# Nanobody edits against a putative kinase from Rhodobacterales

Target sequence: MSAPMHSEKLREGLQALRDGFLERVTARCLAIEGILAELDGSDEGHVAEADREAIQQHAHKTAGVAATFGFSVLGEKALAVEQLMTRADGTLPWSVARPEIEALLDEMEDALDEFS

Starting nanobody, numbered sequentially: EVQLVESGGGLVQAGGSLRLFCAASGFTFGKSATAWLRQAPGKRREWVALILKSGKVRYADSVKDRFTISRDNAKNTVSLQMNSLKPEDTAIYFCARHAREDSSLWGQGTQVTVSS

Backbone model:
Amino acid sequence: MSAPMHSEKLREGLQALRDGFLERVTARCLAIEGILAELDGSDEGHVAEADREAIQQHAHKTAGVAATFGFSVLGEKALAVEQLMTRADGTLPWSVARPEIEALLDEMEDALDEFS
Amino acid sequence: EVQLVESGGGLVQAGGSLRLFCAASGFTFGKSATAWLRQAPGKRREWVALILKSGKVRYADSVKDRFTISRDNAKNTVSLQMNSLKPEDTAIYFCARHAREDSSLWGQGTQVTVSS
Repeated sequence: MSAPMHSEKLREGLQALRDGFLERVTARCLAIEGILAELDGSDEGHVAEADREAIQQHAHKTAGVAATFGFSVLGEKALAVEQLMTRADGTLPWSVARPEIEALLDEMEDALDEFS
Repeated sequence: EVQLVESGGGLVQAGGSLRLFCAASGFTFGKSATAWLRQAPGKRREWVALILKSGKVRYADSVKDRFTISRDNAKNTVSLQMNSLKPEDTAIYFCARHAREDSSLWGQGTQVTVSS
């Protein structure tokens, strides 16, 4: 059993890593929201390459670490969105993409709410 | 009909303060995350502040310690108190709402102009 001071430094270090993850989730969530907002409620058309690449990167970075901090469902949704964006070939409709992206956003917001 | 309406914008001198309001009809803010974003002329829309359904708040670095987001569940409004305003804060300010299993919703925006 480590000394009390060593345990507190480890706990502080883990809290700092988790806070950093949640800060990045905040930024990624709002970046994706900004992309969806430009659709003005319409699902017409296909996911443009710039949007596909941006969403894929946000999902990839979220999926890689989410389970480590106890956000397994967030990680699952992020992986699903990442895989969808990776497989897109310029013909991915927003009507298909948006529901998966909204599910990811739901889990991002839940993660942010669960840890203060 | 579900709507978000921003208000409280206007012209203000540098160093001054302004309070923006986002009013909701057709839903309640207490069940959703709400963000303020802004778009200056010729620039991309950027996030400013976020209040989560739990009441936890987050801010962009550029406005930290100057702006305060808050929610009044009794009045069903979200507000943004903006202090120490700078000409760089000149923008159209939008509120946006995300709720679990709902599409994101955006207001029309309210103009803030900060003169030197």

All structures and binding outcomes here are computational predictions, with no experimental measurement behind them.

## CDR2 and the acidic patch facing CDR3

Round 1 made the edit K56M in CDR2, where the lysine lay against target S116. The variant ranked lower than the starting design and was dropped. It had no reliable pose, so contacts could not explain the loss, although a positive charge may suit this acidic target better than methionine.

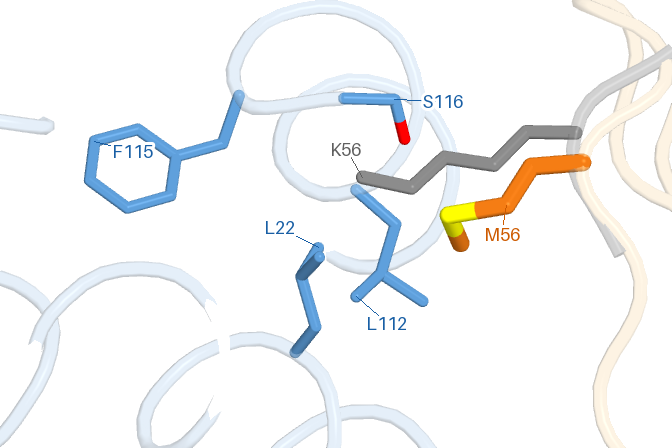
K56M near target L22, L112, F115 and S116, with the old side chain gray, the new one orange and target residues blue. These views use one predicted model apiece and draw its polar contacts as dashes; the discussion ignores those that don't recur across predictions.

Round 2 combined S32H in CDR1 with H98R and S104T in CDR3. S32 had no lasting target contact, H98 hydrogen-bonded to target E33 and D106, and S104 also bonded to E33. The combination ranked higher and became the best design so far. R98 formed salt bridges with target E33, E102, D106 and E109, T104 kept the E33 bond, and H32 made no stable contact. Binder K53 lost its bridge to target D110. Arginine plausibly suited the clustered carboxylates, but no edit was tested alone.

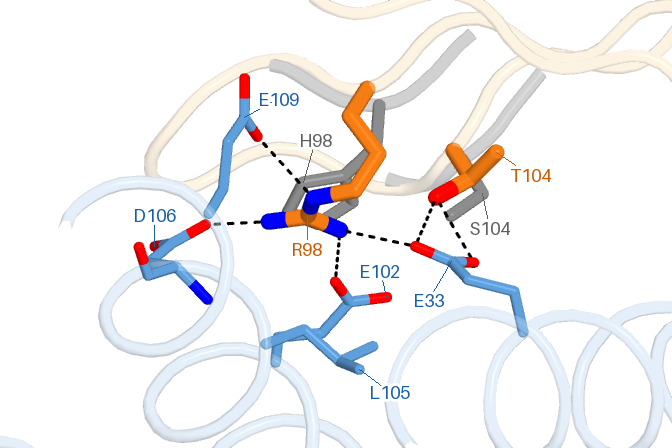
H98R and S104T beside target E33, E102, L105, D106 and E109.

Round 3 introduced L52G and R58S in CDR2, together with T104I. L52 had rested on target L112 and D113, R58 on T26, and T104 had hydrogen-bonded to E33. This design ranked far lower and was set aside. No dependable pose emerged; lost packing and the missing hydroxyl were both possible causes.

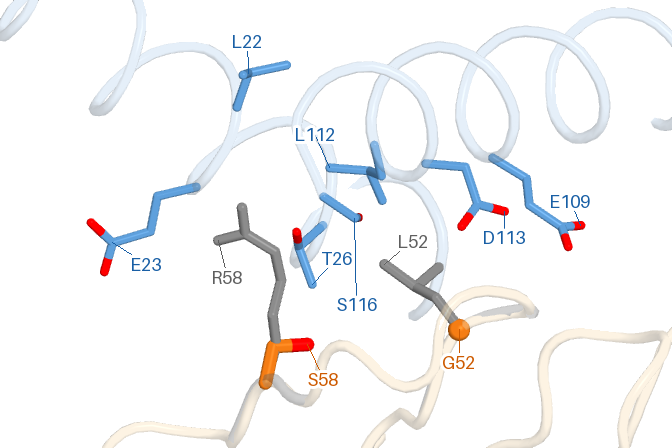
R58S and L52G laid onto the earlier design's pose, near target L22, T26, L112 and D113.

Round 4 tried K53H, R58T and S103N. K53 had packed against target D113 and R58 against T26, while S103 in CDR3 only grazed E102. A large fall in rank ruled the set out. All the new residues made only faint contact, though binder L50 gained packing on target T26. Losing positive charge may have mattered, but the edits could not be separated.

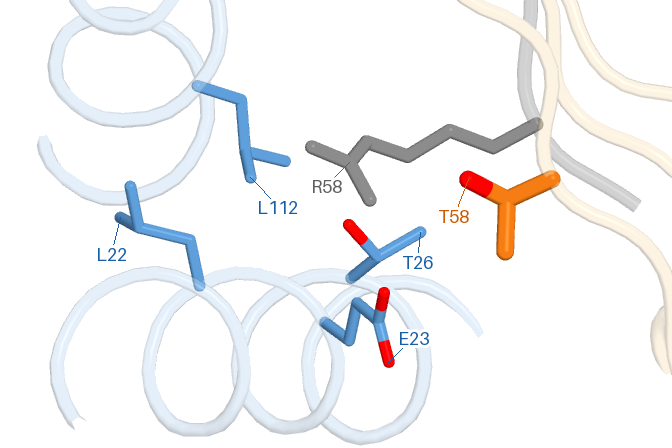
R58T near target L22, E23, T26 and L112.

In round 5, R100N replaced a CDR3 arginine that contacted target D106 and formed salt bridges with E107 and D110. The variant ranked far lower and was discarded. Its pose was uncertain, but a short, neutral amide presumably could not replace a long cation among these acids.

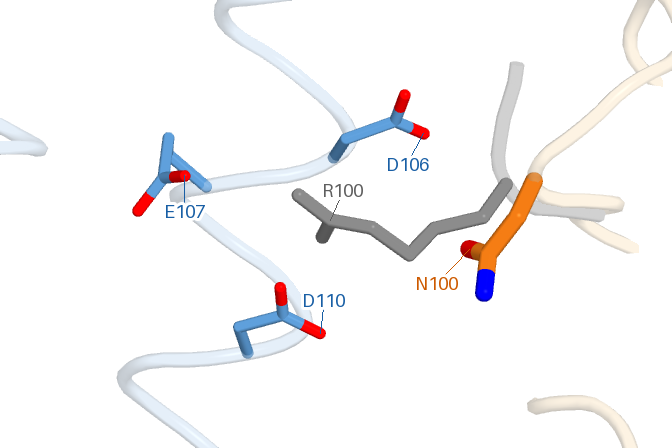
R100N beside target D106, E107 and D110.

## The central helical face and its flanks

Round 6 tested A33W in CDR1, where the alanine touched target E109. The design ranked far higher and was carried forward. W33 kept that contact and reached target L30. Binder R98 gained a hydrogen bond to the backbone of target E102, while L52 lost contact with target D113. The large indole probably filled space between the target helices and covered nonpolar surface that alanine could not reach.

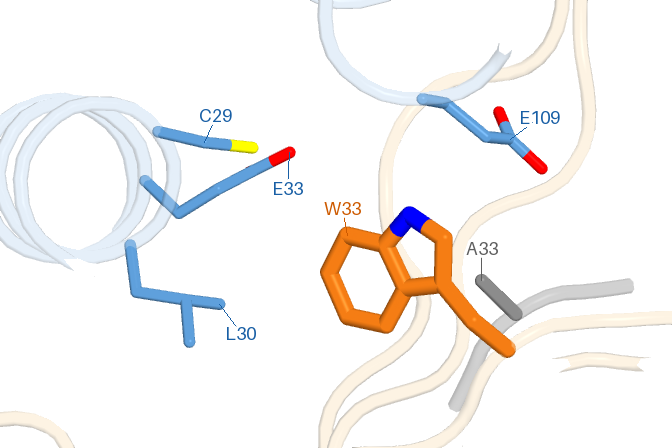
A33W among target C29, L30, E33 and E109.

Round 7 made E101G in CDR3, at a residue that hydrogen-bonded through its backbone to target D106. The rank was essentially unchanged, and the edit was not kept. Glycine preserved the bond, suggesting that the side chain was dispensable. Binder R100 lost a salt bridge to target D106 at no evident cost.

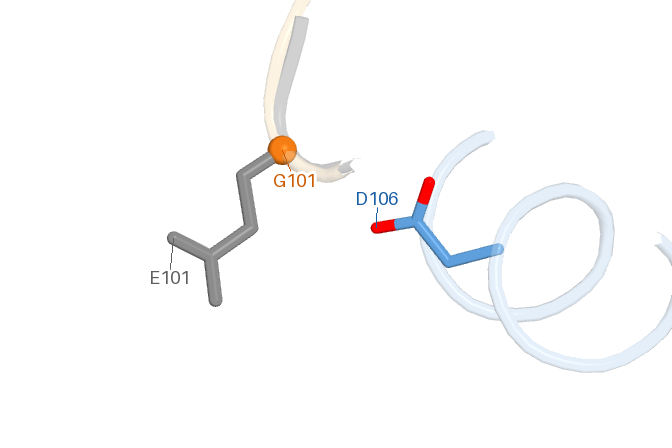
E101G next to target D106.

Round 8 applied R58S alone, removing an arginine that lay on target L22 and T26. It ranked about level with the best design so far, which was retained. S58 barely reached T26, but binder K56 gained a salt bridge to target D19 and packing on L22, perhaps compensating.

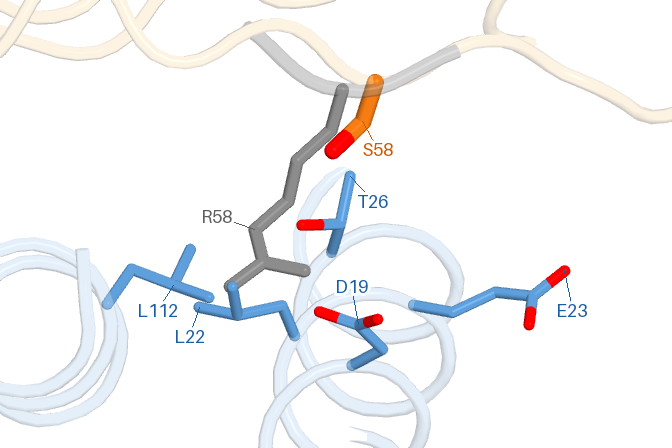
R58S near target D19, L22, E23 and T26.

In round 9, T104Y replaced the threonine that packed on and hydrogen-bonded to target E33. The variant ranked much lower and was rejected. Tyrosine touched E33 without bonding to it. Binder R98 lost its bridge to target E102, and R100 and E101 lost bonds to target D106, although R100 gained one to its backbone. The bulky ring probably disturbed the seating of CDR3.

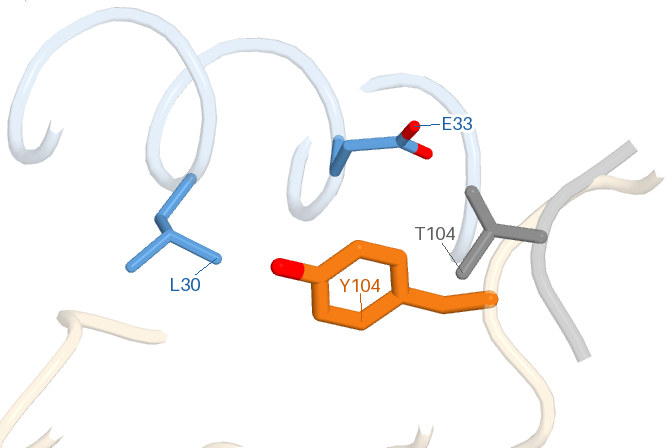
T104Y beside target L30 and E33.

## The CDR3 tip and the CDR2 edge

Round 10 tested E101H, again at the residue whose backbone bonded to target D106. The design ranked neither higher nor lower, so glutamate stayed. Histidine kept the backbone bond and added another hydrogen bond to D106, whose benefit may have been offset by the cost of displacing water.

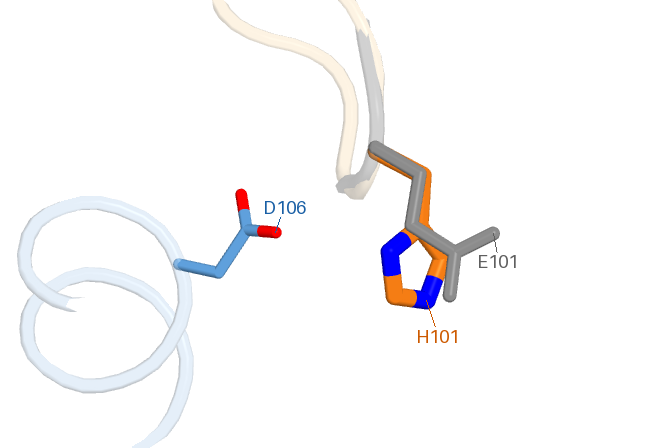
E101H next to target D106.

Round 11 made R100K, where arginine formed salt bridges with target D106, E107 and D110. The ranking hardly moved, and arginine was retained. Lysine packed on D106 and bridged only to D110. Set beside the asparagine result, this suggested that a long, positive side chain mattered more than any full set of bridges.

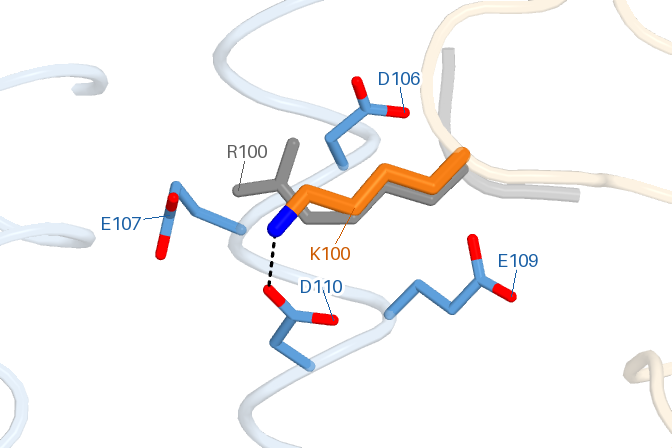
R100K facing target D106, E107, E109 and D110.

Round 12 brought L52S, at the leucine resting on target L112. This design ranked lower and went no further. Serine hydrogen-bonded to target D113, as did the backbone of binder K53, and binder L50 gained packing on target L30. These additions apparently did not repay the lost contact between leucines.

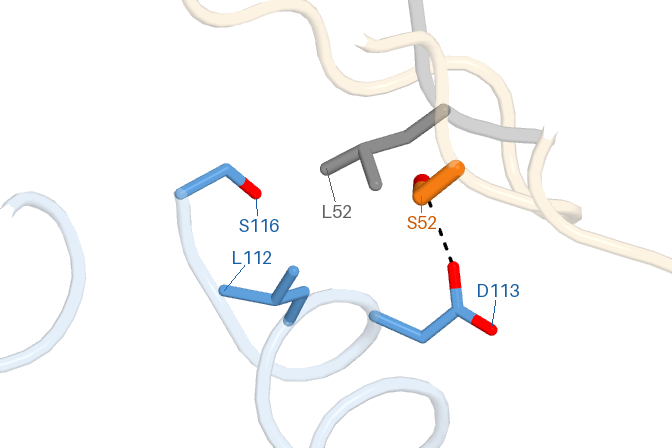
L52S near target L112, D113 and S116.

Round 13 placed E101N at the backbone contact with target D106. Its rank was about the same, and it was not adopted. The backbone bond persisted, binder W33 gained contact with target C29, and R100 lost its bridge to target D106. As with glycine and histidine, the main chain seemed to do the work.

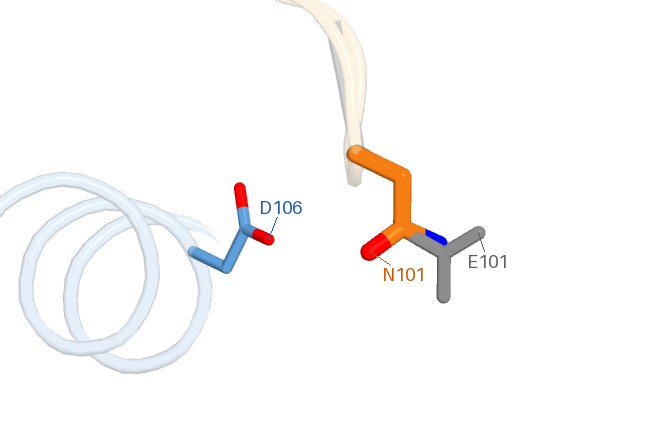
E101N next to target D106.

In round 14, R58L replaced the arginine lying across target L22 and T26. The variant ranked higher and became the best design so far. Leucine packed on target L22 and E23. Binder K56 gained contacts with target D19 and L22, W33 reached target E33, and R100 lost its bridge to target D106. Because serine had produced the same K56 contacts without a rise, leucine's own nonpolar packing was the likelier source of the gain.

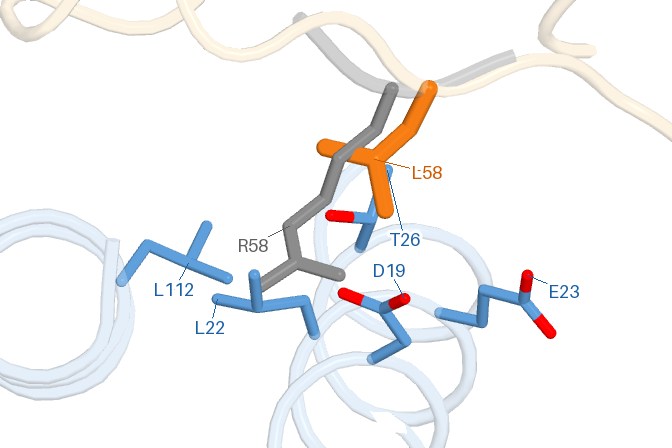
R58L among target D19, L22, E23 and T26.

Round 15 tested L52W at the contact with target L112. The design ranked far lower, and leucine remained. Tryptophan touched L112 and S116, and binder L58 reached target T26. However, binder S54 lost its hydrogen bond to target S116, K56 left L22, and W33 left E33. The ring was probably too large to fit without shifting its neighbors.

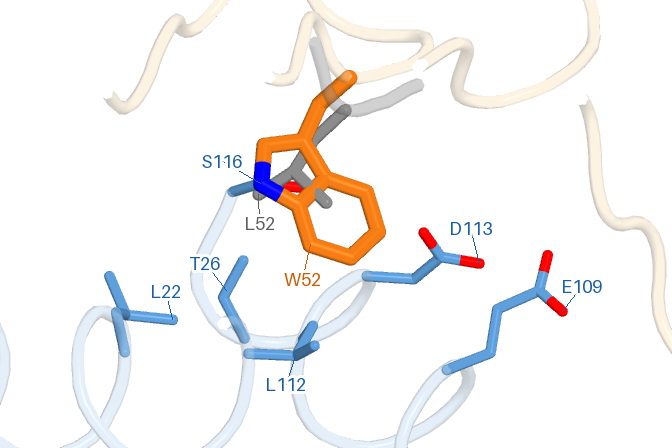
W introduced by L52W near target L112, D113 and S116.

## The CDR3 contacts around target E102 to E109

Round 16 made A99K, at an alanine that only brushed target D106 and E109. The rank stayed much as it was, and the edit was left out. Lysine made equally faint contact, suggesting that added charge did little unless it engaged an acid.

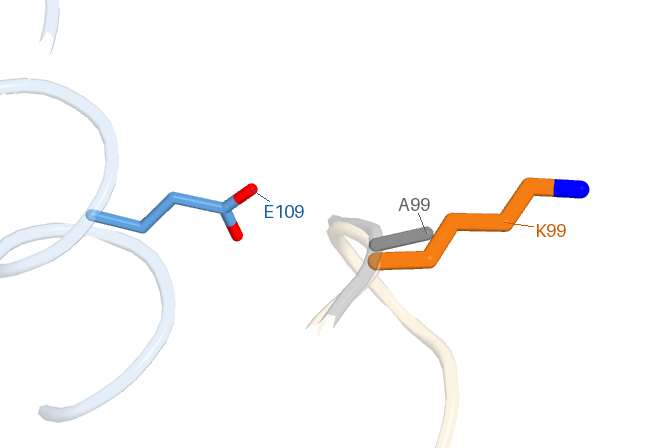
A99K near target E109.

Round 17 combined L52I, R98N and A99R. L52 had packed on target L112, R98 had bridged to E33, E102 and D106, and A99 had scarcely met the target. Together they ranked lower and were dropped. I52 contacted target F115 instead, N98 hydrogen-bonded to E109, and R99 took over the bridges to E102 and D106. Binder W33 lost contact with target E33 and E109, and framework W47 with T26. Relocating the arginine may have restored only part of the network, though the effect of L52I could not be separated.

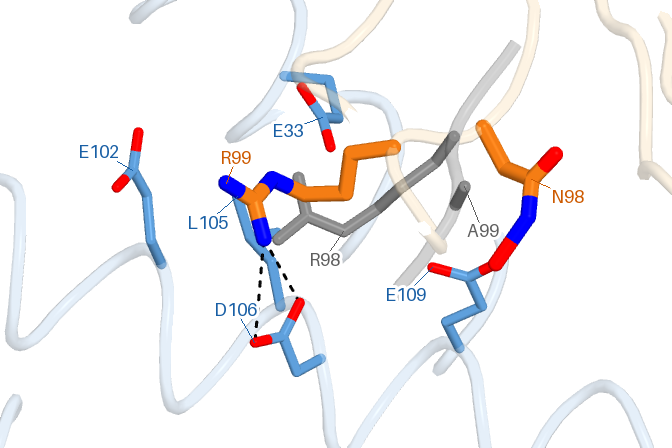
R98N and A99R beside target E33, E102, L105, D106 and E109.

Round 18 joined S54G, R98I and S103V. S54 had hydrogen-bonded to target S116, R98 had engaged the acidic cluster and L105, and S103 had lightly touched E102. The variant ranked far lower and was not kept. G54 and V103 had no persistent contacts, and I98 merely packed on target E109. Binder W33 shifted from target L30 and E33 toward L112 and D113, while L52 lost L112. Removing the salt bridges plausibly contributed, but no single edit could be blamed.

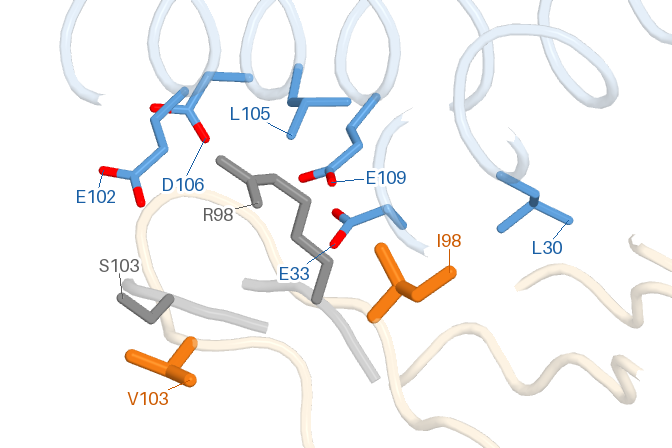
R98I and S103V near target E33, E102, L105, D106 and E109.

## The resulting interface

The best design overall came from round 14 and carried S32H, A33W, R58L, H98R and S104T. It ranked far higher than the start, with a confidently predicted interface.

Its sequence: EVQLVESGGGLVQAGGSLRLFCAASGFTFGKHWTAWLRQAPGKRREWVALILKSGKVLYADSVKDRFTISRDNAKNTVSLQMNSLKPEDTAIYFCARRAREDSTLWGQGTQVTVSS

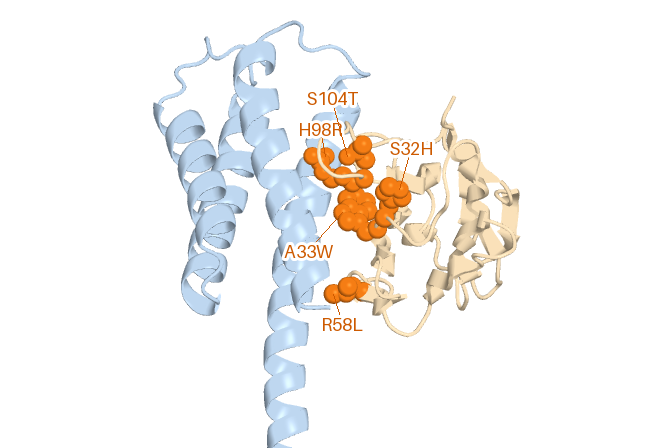
The final complex, with the target pale blue, the binder pale orange and the side chains that differ from the start as orange spheres.

The predictions favored nonpolar packing matched to the available space: tryptophan at binder position 33 over target L30, leucine at 52 against L112, and leucine at 58 against L22. Framework W47 and W106 also packed on the target but were never varied.

Around this packing, the models favored long, positive side chains facing target acids. Arginine or lysine served at binder position 100 near target D110, and K56, which came to pair with target D19, was preferred to methionine. R98 engaged target E33, E102 and D106, although its value was only tested in combinations. Position 104 appeared to suit a small hydroxyl-bearing residue bonding to target E33, whereas 101 tolerated varied side chains.

The predictions argued against bulky aromatics at binder positions 52 and 104, a small polar residue at 52, and a short, neutral one at 100. Extra hydrogen bonds or charges did not by themselves improve predicted binding.